Biochemist: The target is a SLAP domain-containing protein from Ornithinibacillus: MQQLQFESAWDKTIANDDREHIIQVFNKNMDLYHQSQGISFTSLRYAKNHKDDLLVIAIVHNTTNEPFIFKDQMVSYTVNHELIGEYSFSISVDHLPPKTSMPWTFIYPKGTYSLEVNKLGVLKLED

The starting nanobody is: EVQLVESGGGLVQAGGSLRLSCVASGIHISFNLMAWYRQPPGNERDWVATIFLSLIDYADSVKGRFTVSRDNAKNTLYLQMNSLEPEDTATYYCWDDFKDIWGQGTLVTVSS

Predicted complex (target, then binder):
Amino acid sequence: MQQLQFESAWDKTIANDDREHIIQVFNKNMDLYHQSQGISFTSLRYAKNHKDDLLVIAIVHNTTNEPFIFKDQMVSYTVNHELIGEYSFSISVDHLPPKTSMPWTFIYPKGTYSLEVNKLGVLKLED
Amino acid sequence: EVQLVESGGGLVQAGGSLRLSCVASGIHISFNLMAWYRQPPGNERDWVATIFLSLIDYADSVKGRFTVSRDNAKNTLYLQMNSLEPEDTATYYCWDDFKDIWGQGTLVTVSS
Repeated sequence: MQQLQFESAWDKTIANDDREHIIQVFNKNMDLYHQSQGISFTSLRYAKNHKDDLLVIAIVHNTTNEPFIFKDQMVSYTVNHELIGEYSFSISVDHLPPKTSMPWTFIYPKGTYSLEVNKLGVLKLED
Repeated sequence: EVQLVESGGGLVQAGGSLRLSCVASGIHISFNLMAWYRQPPGNERDWVATIFLSLIDYADSVKGRFTVSRDNAKNTLYLQMNSLEPEDTATYYCWDDFKDIWGQGTLVTVSS
């Protein structure tokens, strides 16, 4: 059965009702985790910071029976089937355990994306 | 009728502390990127701190002295300011990214 984990910095900083909201989103999608094996994402929110970086918060899902080392992985962000950006990411955990989901913030630095839409997009692991 | 209202500003001696509040109405602030900015007298508005779920970031000039936090049940953003310096004198504003709205600001004066 898929389980949800919070990285320790997330555990220490996240407000209780934000945590409960993420848990509710995770639980609503439980049927989907059985339908495919791989690394996938559920987008929660996007924002721009003071440096004009694009920040995308998502739940990262490992629906396989194998640990996944999320280091130097290319992740694309698309809106309305248009590529907004691609960037290489490493998640600061040793690995994403089998059948485990984890929320994470993906930061696309200024100049690496072209955001012209007001809609939450889709993250996808490339390669 | 979306509003952000700051409070908690005032006059304080150098080395002192203040806690600013930003109460939101007409929007939920959970999952929003929220930030504090400040405008010193006669100067441009400068970024102070950002909170976006677990992402918390500060301007170098306030790191270790200021703490941003959020209480979603009260729909309120906070800025705890410690070890205040005269250079921290400014009008402080909260900002919500998704609605692109600002509060009216609250004045903080730090006397030497």

How does it sit?

Structural biologist: All structures and binding effects here are computed, not measured, and numbering is sequential along each chain. CDR1 and CDR2 cover a target surface of helices and strands, while framework Arg70 and Asn72 engage the target's Asp18. Each candidate is compared with the template, the best design so far.

Biochemist: Binder Ser54 hydrogen-bonds to target Trp10, and binder Leu55 contacts the target's own Leu55. What's the verdict on Ser54→Ile/Leu55→Tyr?

Structural biologist: Favorable: stronger predicted binding, making this the template. Ile54 trades the hydrogen bond for packing against target Trp10, Thr13 and Ile14. Tyr55 keeps the leucine contact, adds Ile107 and hydrogen-bonds to Asn49. Greater nonpolar coverage probably helps, though neither substitution can be credited alone.

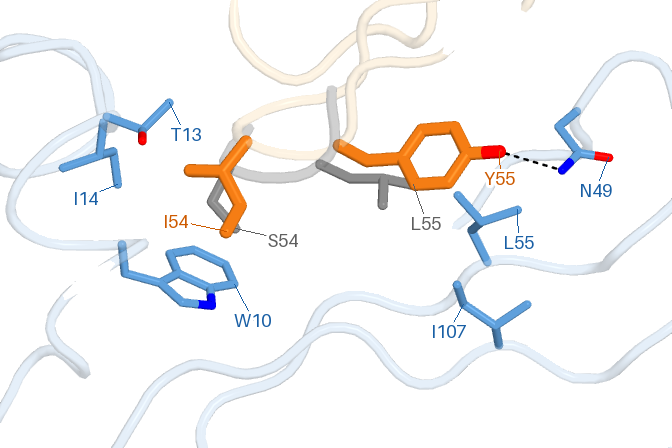
Ser54→Ile/Leu55→Tyr near target Trp10, Thr13, Ile14, Asn49, Leu55 and Ile107, with old side chains gray, new ones orange and target residues blue. Here and below, any dashes link polar atoms that lie close in one sampled model; the description keeps to bonds found in a majority of the models.

Biochemist: Binder Phe52 lies against target Arg45, Tyr46, Ala47, Leu55 and Ile57. Does Phe52→Trp reduce affinity?

Structural biologist: Yes, predicted affinity falls sharply. Tryptophan touches the same residues, but binder Ile54 loses target Ile14. The larger ring may displace the loop.

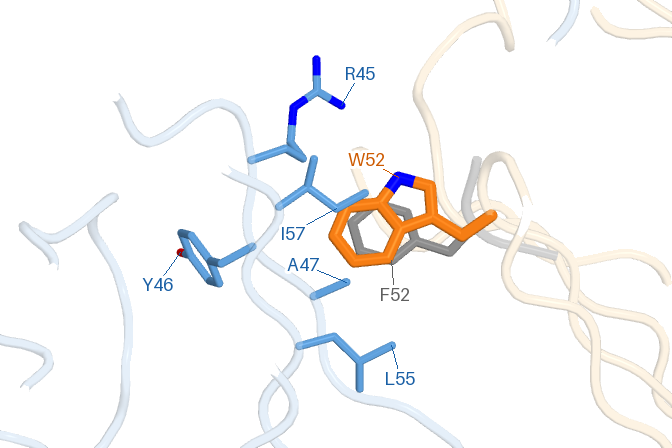
Phe52→Trp beside target Arg45, Tyr46, Ala47, Leu55 and Ile57.

Biochemist: Binder Ser30 grazes target Asp18 and Arg45, while Leu53 contacts Trp10, Asp18 and Ile57. Might Ser30→Gly/Leu53→Val bind more poorly?

Structural biologist: No; binding should be similar, so the template stays. Gly30 only brushes Asp18, Val53 exchanges Asp18 for Ile14, and binder Phe31 gains a backbone hydrogen bond to Asp18. Valine apparently serves this nonpolar patch equally well.

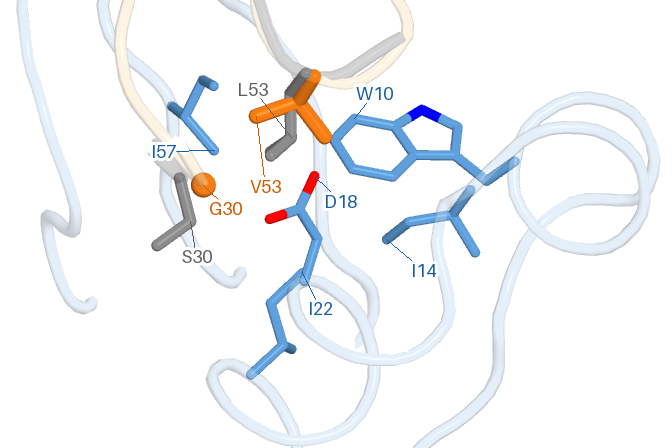
Ser30→Gly/Leu53→Val with target Trp10, Ile14, Asp18, Ile22 and Ile57.

Biochemist: Binder Phe31 nestles among target Asp18, His21, Ile22, Leu44 and Arg45. Does Phe31→Met make binding less effective?

Structural biologist: No, it is predicted to be about as effective. Methionine loses Ile22 and Leu44 but keeps the others, including a backbone hydrogen bond to Arg45. The ring seems dispensable.

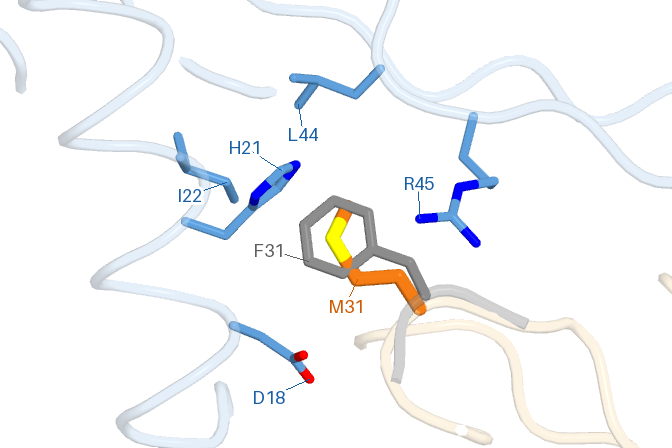
Phe31→Met among target Asp18, His21, Ile22, Leu44 and Arg45.

Biochemist: Binder Leu53 sits by target Trp10 and Ile57, and Tyr55 bridges Asn49, Leu55 and Ile107. How does Leu53→Val/Tyr55→Leu fare?

Structural biologist: No real change is predicted. Val53 again reaches Ile14, while the new leucine loses the Asn49 hydrogen bond and makes only glancing contacts. Binder Asp97 gains target Ala47, and Phe52 loses Tyr46. Tyrosine thus looks nonessential, hinting that Ile54 mattered more earlier.

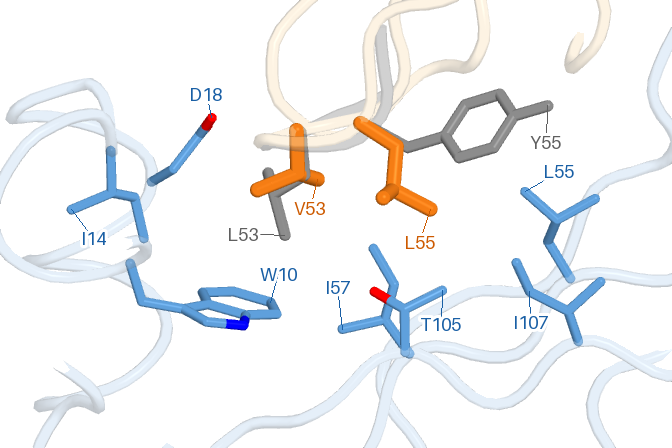
Leu53→Val/Tyr55→Leu with target Trp10, Ile14, Asp18, Leu55, Ile57 and Ile107.

Biochemist: In CDR3, Asp97 scarcely reaches target Ala47 and Lys48. Does Asp97→Glu lower affinity?

Structural biologist: No, it raises predicted affinity, and Glu97 joins the template. It rests against Ala47 and hydrogen-bonds to the Lys48 backbone. The charge is unchanged, so the extra methylene's reach is the likely reason.

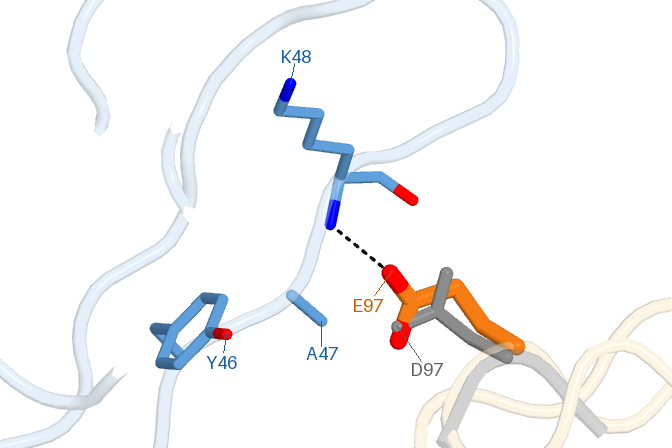
Asp97→Glu beside target Tyr46, Ala47 and Lys48.

Biochemist: Back to binder Phe52, over the target strands bearing Ala47 and Ile57. Should Phe52→Pro bind more poorly?

Structural biologist: Yes, far poorer binding is expected. No reliable bound arrangement emerges, so there are no contacts to interpret. Proline restricts the backbone and may distort CDR2.

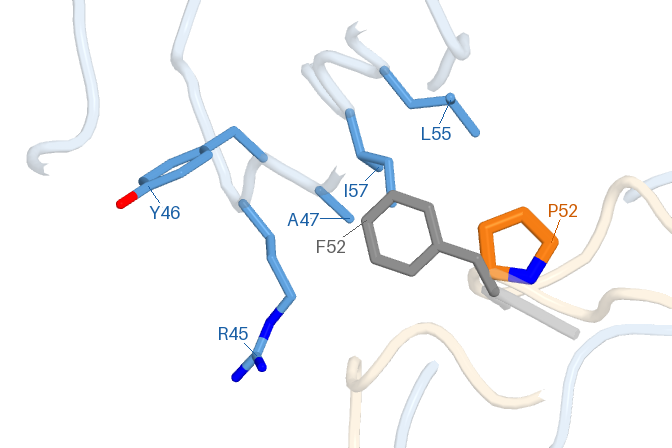
Phe52→Pro with target Arg45, Tyr46, Ala47, Leu55 and Ile57.

Biochemist: Binder Leu33 rests on target Ala47 and Asn49. Does Leu33→Trp leave the nanobody less effective?

Structural biologist: Yes, much less effective in the prediction, and its placement becomes uncertain. Plausibly, the bulky indole cannot fit where leucine meets the strand.

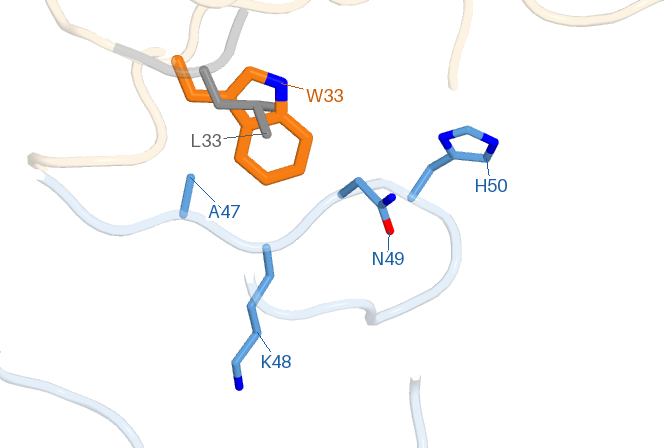
Leu33→Trp near target Ala47, Lys48, Asn49 and His50.

Biochemist: Binder Leu53 still contacts target Trp10, Asp18 and Ile57. What's the verdict on Leu53→Val alone?

Structural biologist: Indifferent: predicted binding holds, and leucine stays. Valine contacts Trp10, Ile14 and Ile57, while binder Asn72 loses its hydrogen bond to Asp18. Either aliphatic side chain seems adequate.

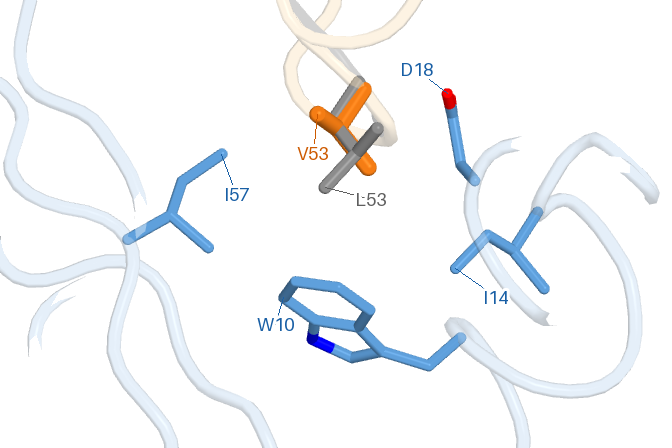
Leu53→Val with target Trp10, Ile14, Asp18 and Ile57.

Biochemist: Binder Ser30 skims target Asp17, Asp18 and Arg45, and Ile54 covers Trp10, Thr13 and Ile14. Does Ser30→Asn/Ile54→Val cost affinity?

Structural biologist: No, predicted affinity stays about level. Asn30 merely brushes Asp18, and Val54 keeps all three partners, so a smaller branched side chain can apparently suffice.

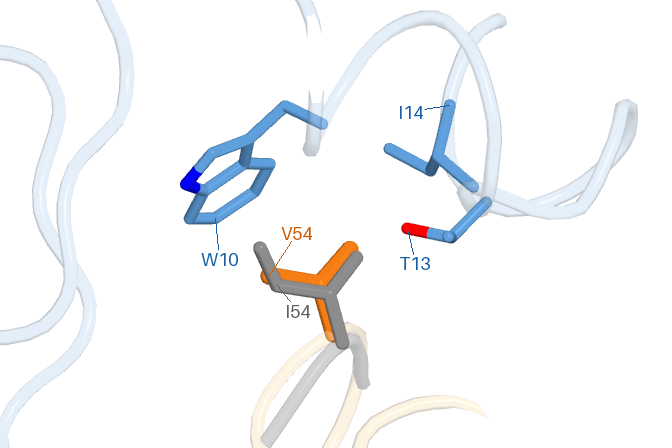
Ile54→Val against target Trp10, Thr13 and Ile14.

Biochemist: Binder Tyr55 hydrogen-bonds to target Asn49 and lies on Leu55 and Ile107. Might Tyr55→Pro weaken binding?

Structural biologist: Yes, poorer binding is expected. Proline only grazes target Thr105. Binder Ile54 loses Ile14, and Arg70 loses its salt bridge to Asp18, although Ser30 and the Ile54 backbone gain hydrogen bonds to Asp18 and Thr105, respectively. Since leucine was tolerated, a shifted loop is a likelier cause than the missing tyrosine contacts.

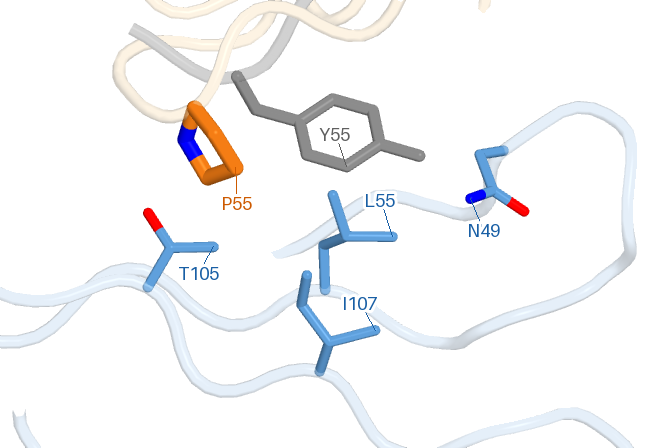
Tyr55→Pro near target Asn49, Leu55, Thr105 and Ile107.

Biochemist: Binder Phe31 fits between target His21, Ile22 and Leu44, while Phe98 just brushes Arg45. Is Phe31→Met/Phe98→Tyr less effective?

Structural biologist: No, about equally effective by prediction. Met31 again gives up Ile22 and Leu44, Tyr98 finds no lasting partner, and binder Ser30 gains a hydrogen bond to Asp18. Position 98 appears peripheral.

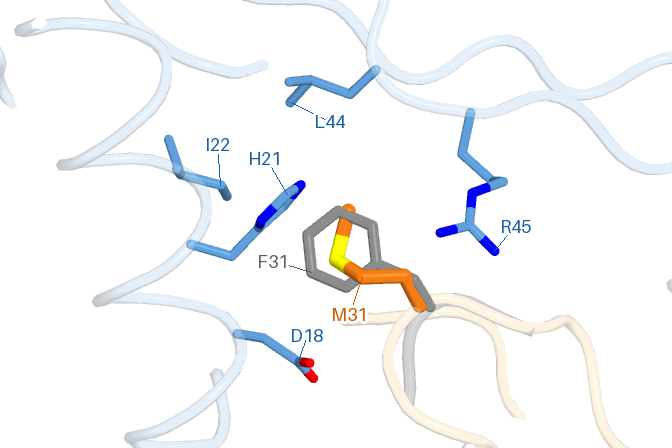
Phe31→Met with target Asp18, His21, Ile22, Leu44 and Arg45.

Biochemist: Binder Phe52 spans target Arg45, Tyr46, Ala47, Leu55 and Ile57. What's the call on Phe52→Val?

Structural biologist: Predicted binding hardly changes, though valine retains only Ile57. Binder Leu53 picks up Arg45 and Ile54 adds Ile57 and Pro103, while Phe31 stops packing against Ile22, Leu44 and Arg45. Neighbors may compensate for a smaller residue here more readily than they accommodate tryptophan or proline.

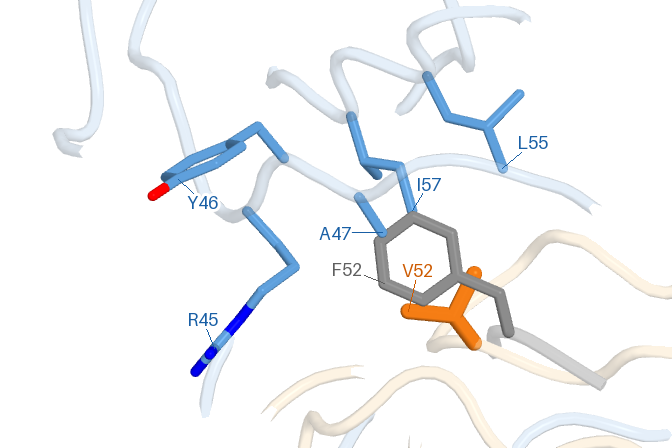
Phe52→Val with target Arg45, Tyr46, Ala47, Leu55 and Ile57.

Biochemist: Binder Ile54 covers target Trp10, Thr13 and Ile14, and Glu97 engages Ala47 and the Lys48 backbone. Does Ile54→Val/Glu97→Asp reduce affinity?

Structural biologist: Yes, predicted affinity drops. Val54 now keeps only Trp10, and Asp97 falls short of the hydrogen bond. Given the earlier gain from glutamate alone, shortening residue 97 probably matters, though valine may contribute.

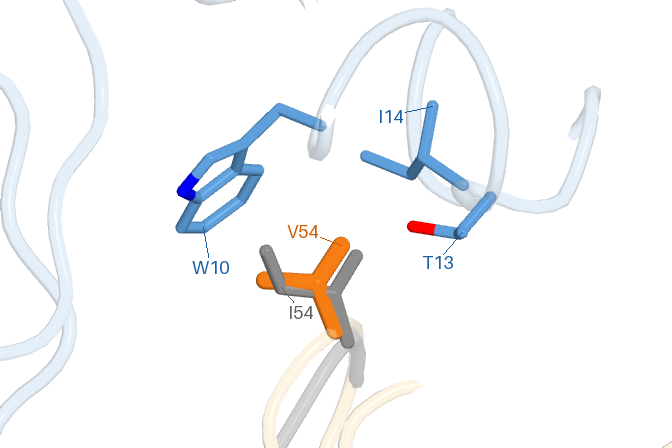
Ile54→Val beside target Trp10, Thr13 and Ile14.

Biochemist: Binder Phe98 makes only slight contact with target Arg45. Would Phe98→Met be expected to bind more poorly?

Structural biologist: No; binding should be similar. Methionine touches Arg45 just as lightly, so there is probably little to lose.

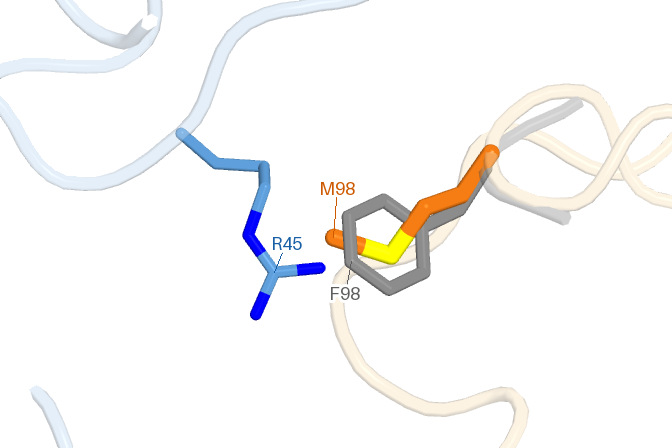
Phe98→Met near target Arg45.

Biochemist: Binder Leu33 meets target Ala47 and Asn49, and Leu53 meets Trp10, Asp18 and Ile57. Does Leu33→Ile/Leu53→Glu make binding less effective?

Structural biologist: Yes, far less effective as modelled, with no trustworthy docking geometry. Glutamate would put a negative charge on a nonpolar patch beside Asp18, and isoleucine's branching may fit poorly at 33. Either or both could be responsible.

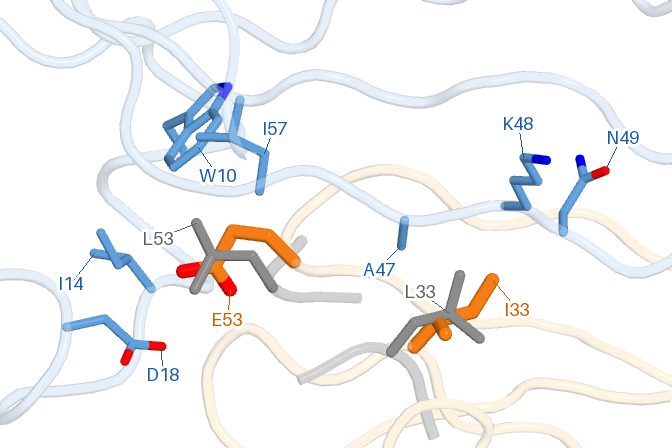
Leu33→Ile/Leu53→Glu with target Trp10, Ile14, Asp18, Ala47, Asn49 and Ile57.

Biochemist: Which design comes out best?

Structural biologist: The template carrying Ser54→Ile/Leu55→Tyr/Asp97→Glu. It has a confidently modelled interface and is predicted to bind far better than the starting design: EVQLVESGGGLVQAGGSLRLSCVASGIHISFNLMAWYRQPPGNERDWVATIFLIYIDYADSVKGRFTVSRDNAKNTLYLQMNSLEPEDTATYYCWDEFKDIWGQGTLVTVSS

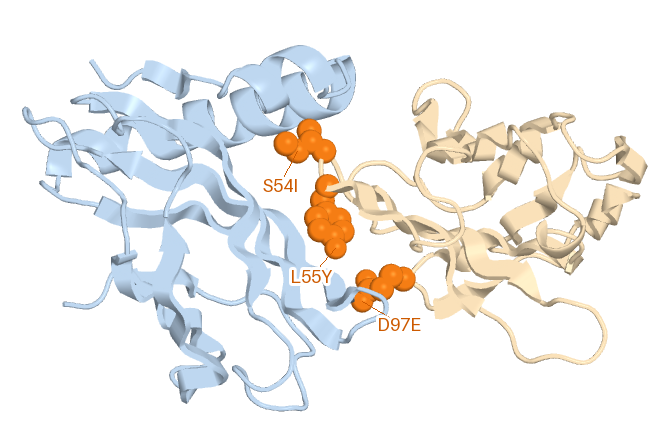
The final complex, with the target pale blue, the binder pale orange and the substituted side chains as orange spheres.

Biochemist: What does this target want from a binder?

Structural biologist: The predictions favor a largely nonpolar CDR2: leucine or valine at 53 and isoleucine at 54 against the target's Trp10 patch, phenylalanine or valine at 52, and tyrosine or leucine at 55. In CDR1, they support phenylalanine or methionine at 31 and keeping Leu33. At 97, they favor glutamate, long enough to reach the target's Lys48 backbone.

Binder Asn32 bonds to target Arg45, Trp47 rests on His50, and Arg70 and Asn72 hold the acidic Asp17–Asp18 stretch, though none of the four is varied here. Positions 30 and 98 look permissive. The predictions argue against tryptophan at 33 or 52, proline at 52 or 55, and pairing Ile33 with Glu53. These tolerances come from separate candidates and may not combine.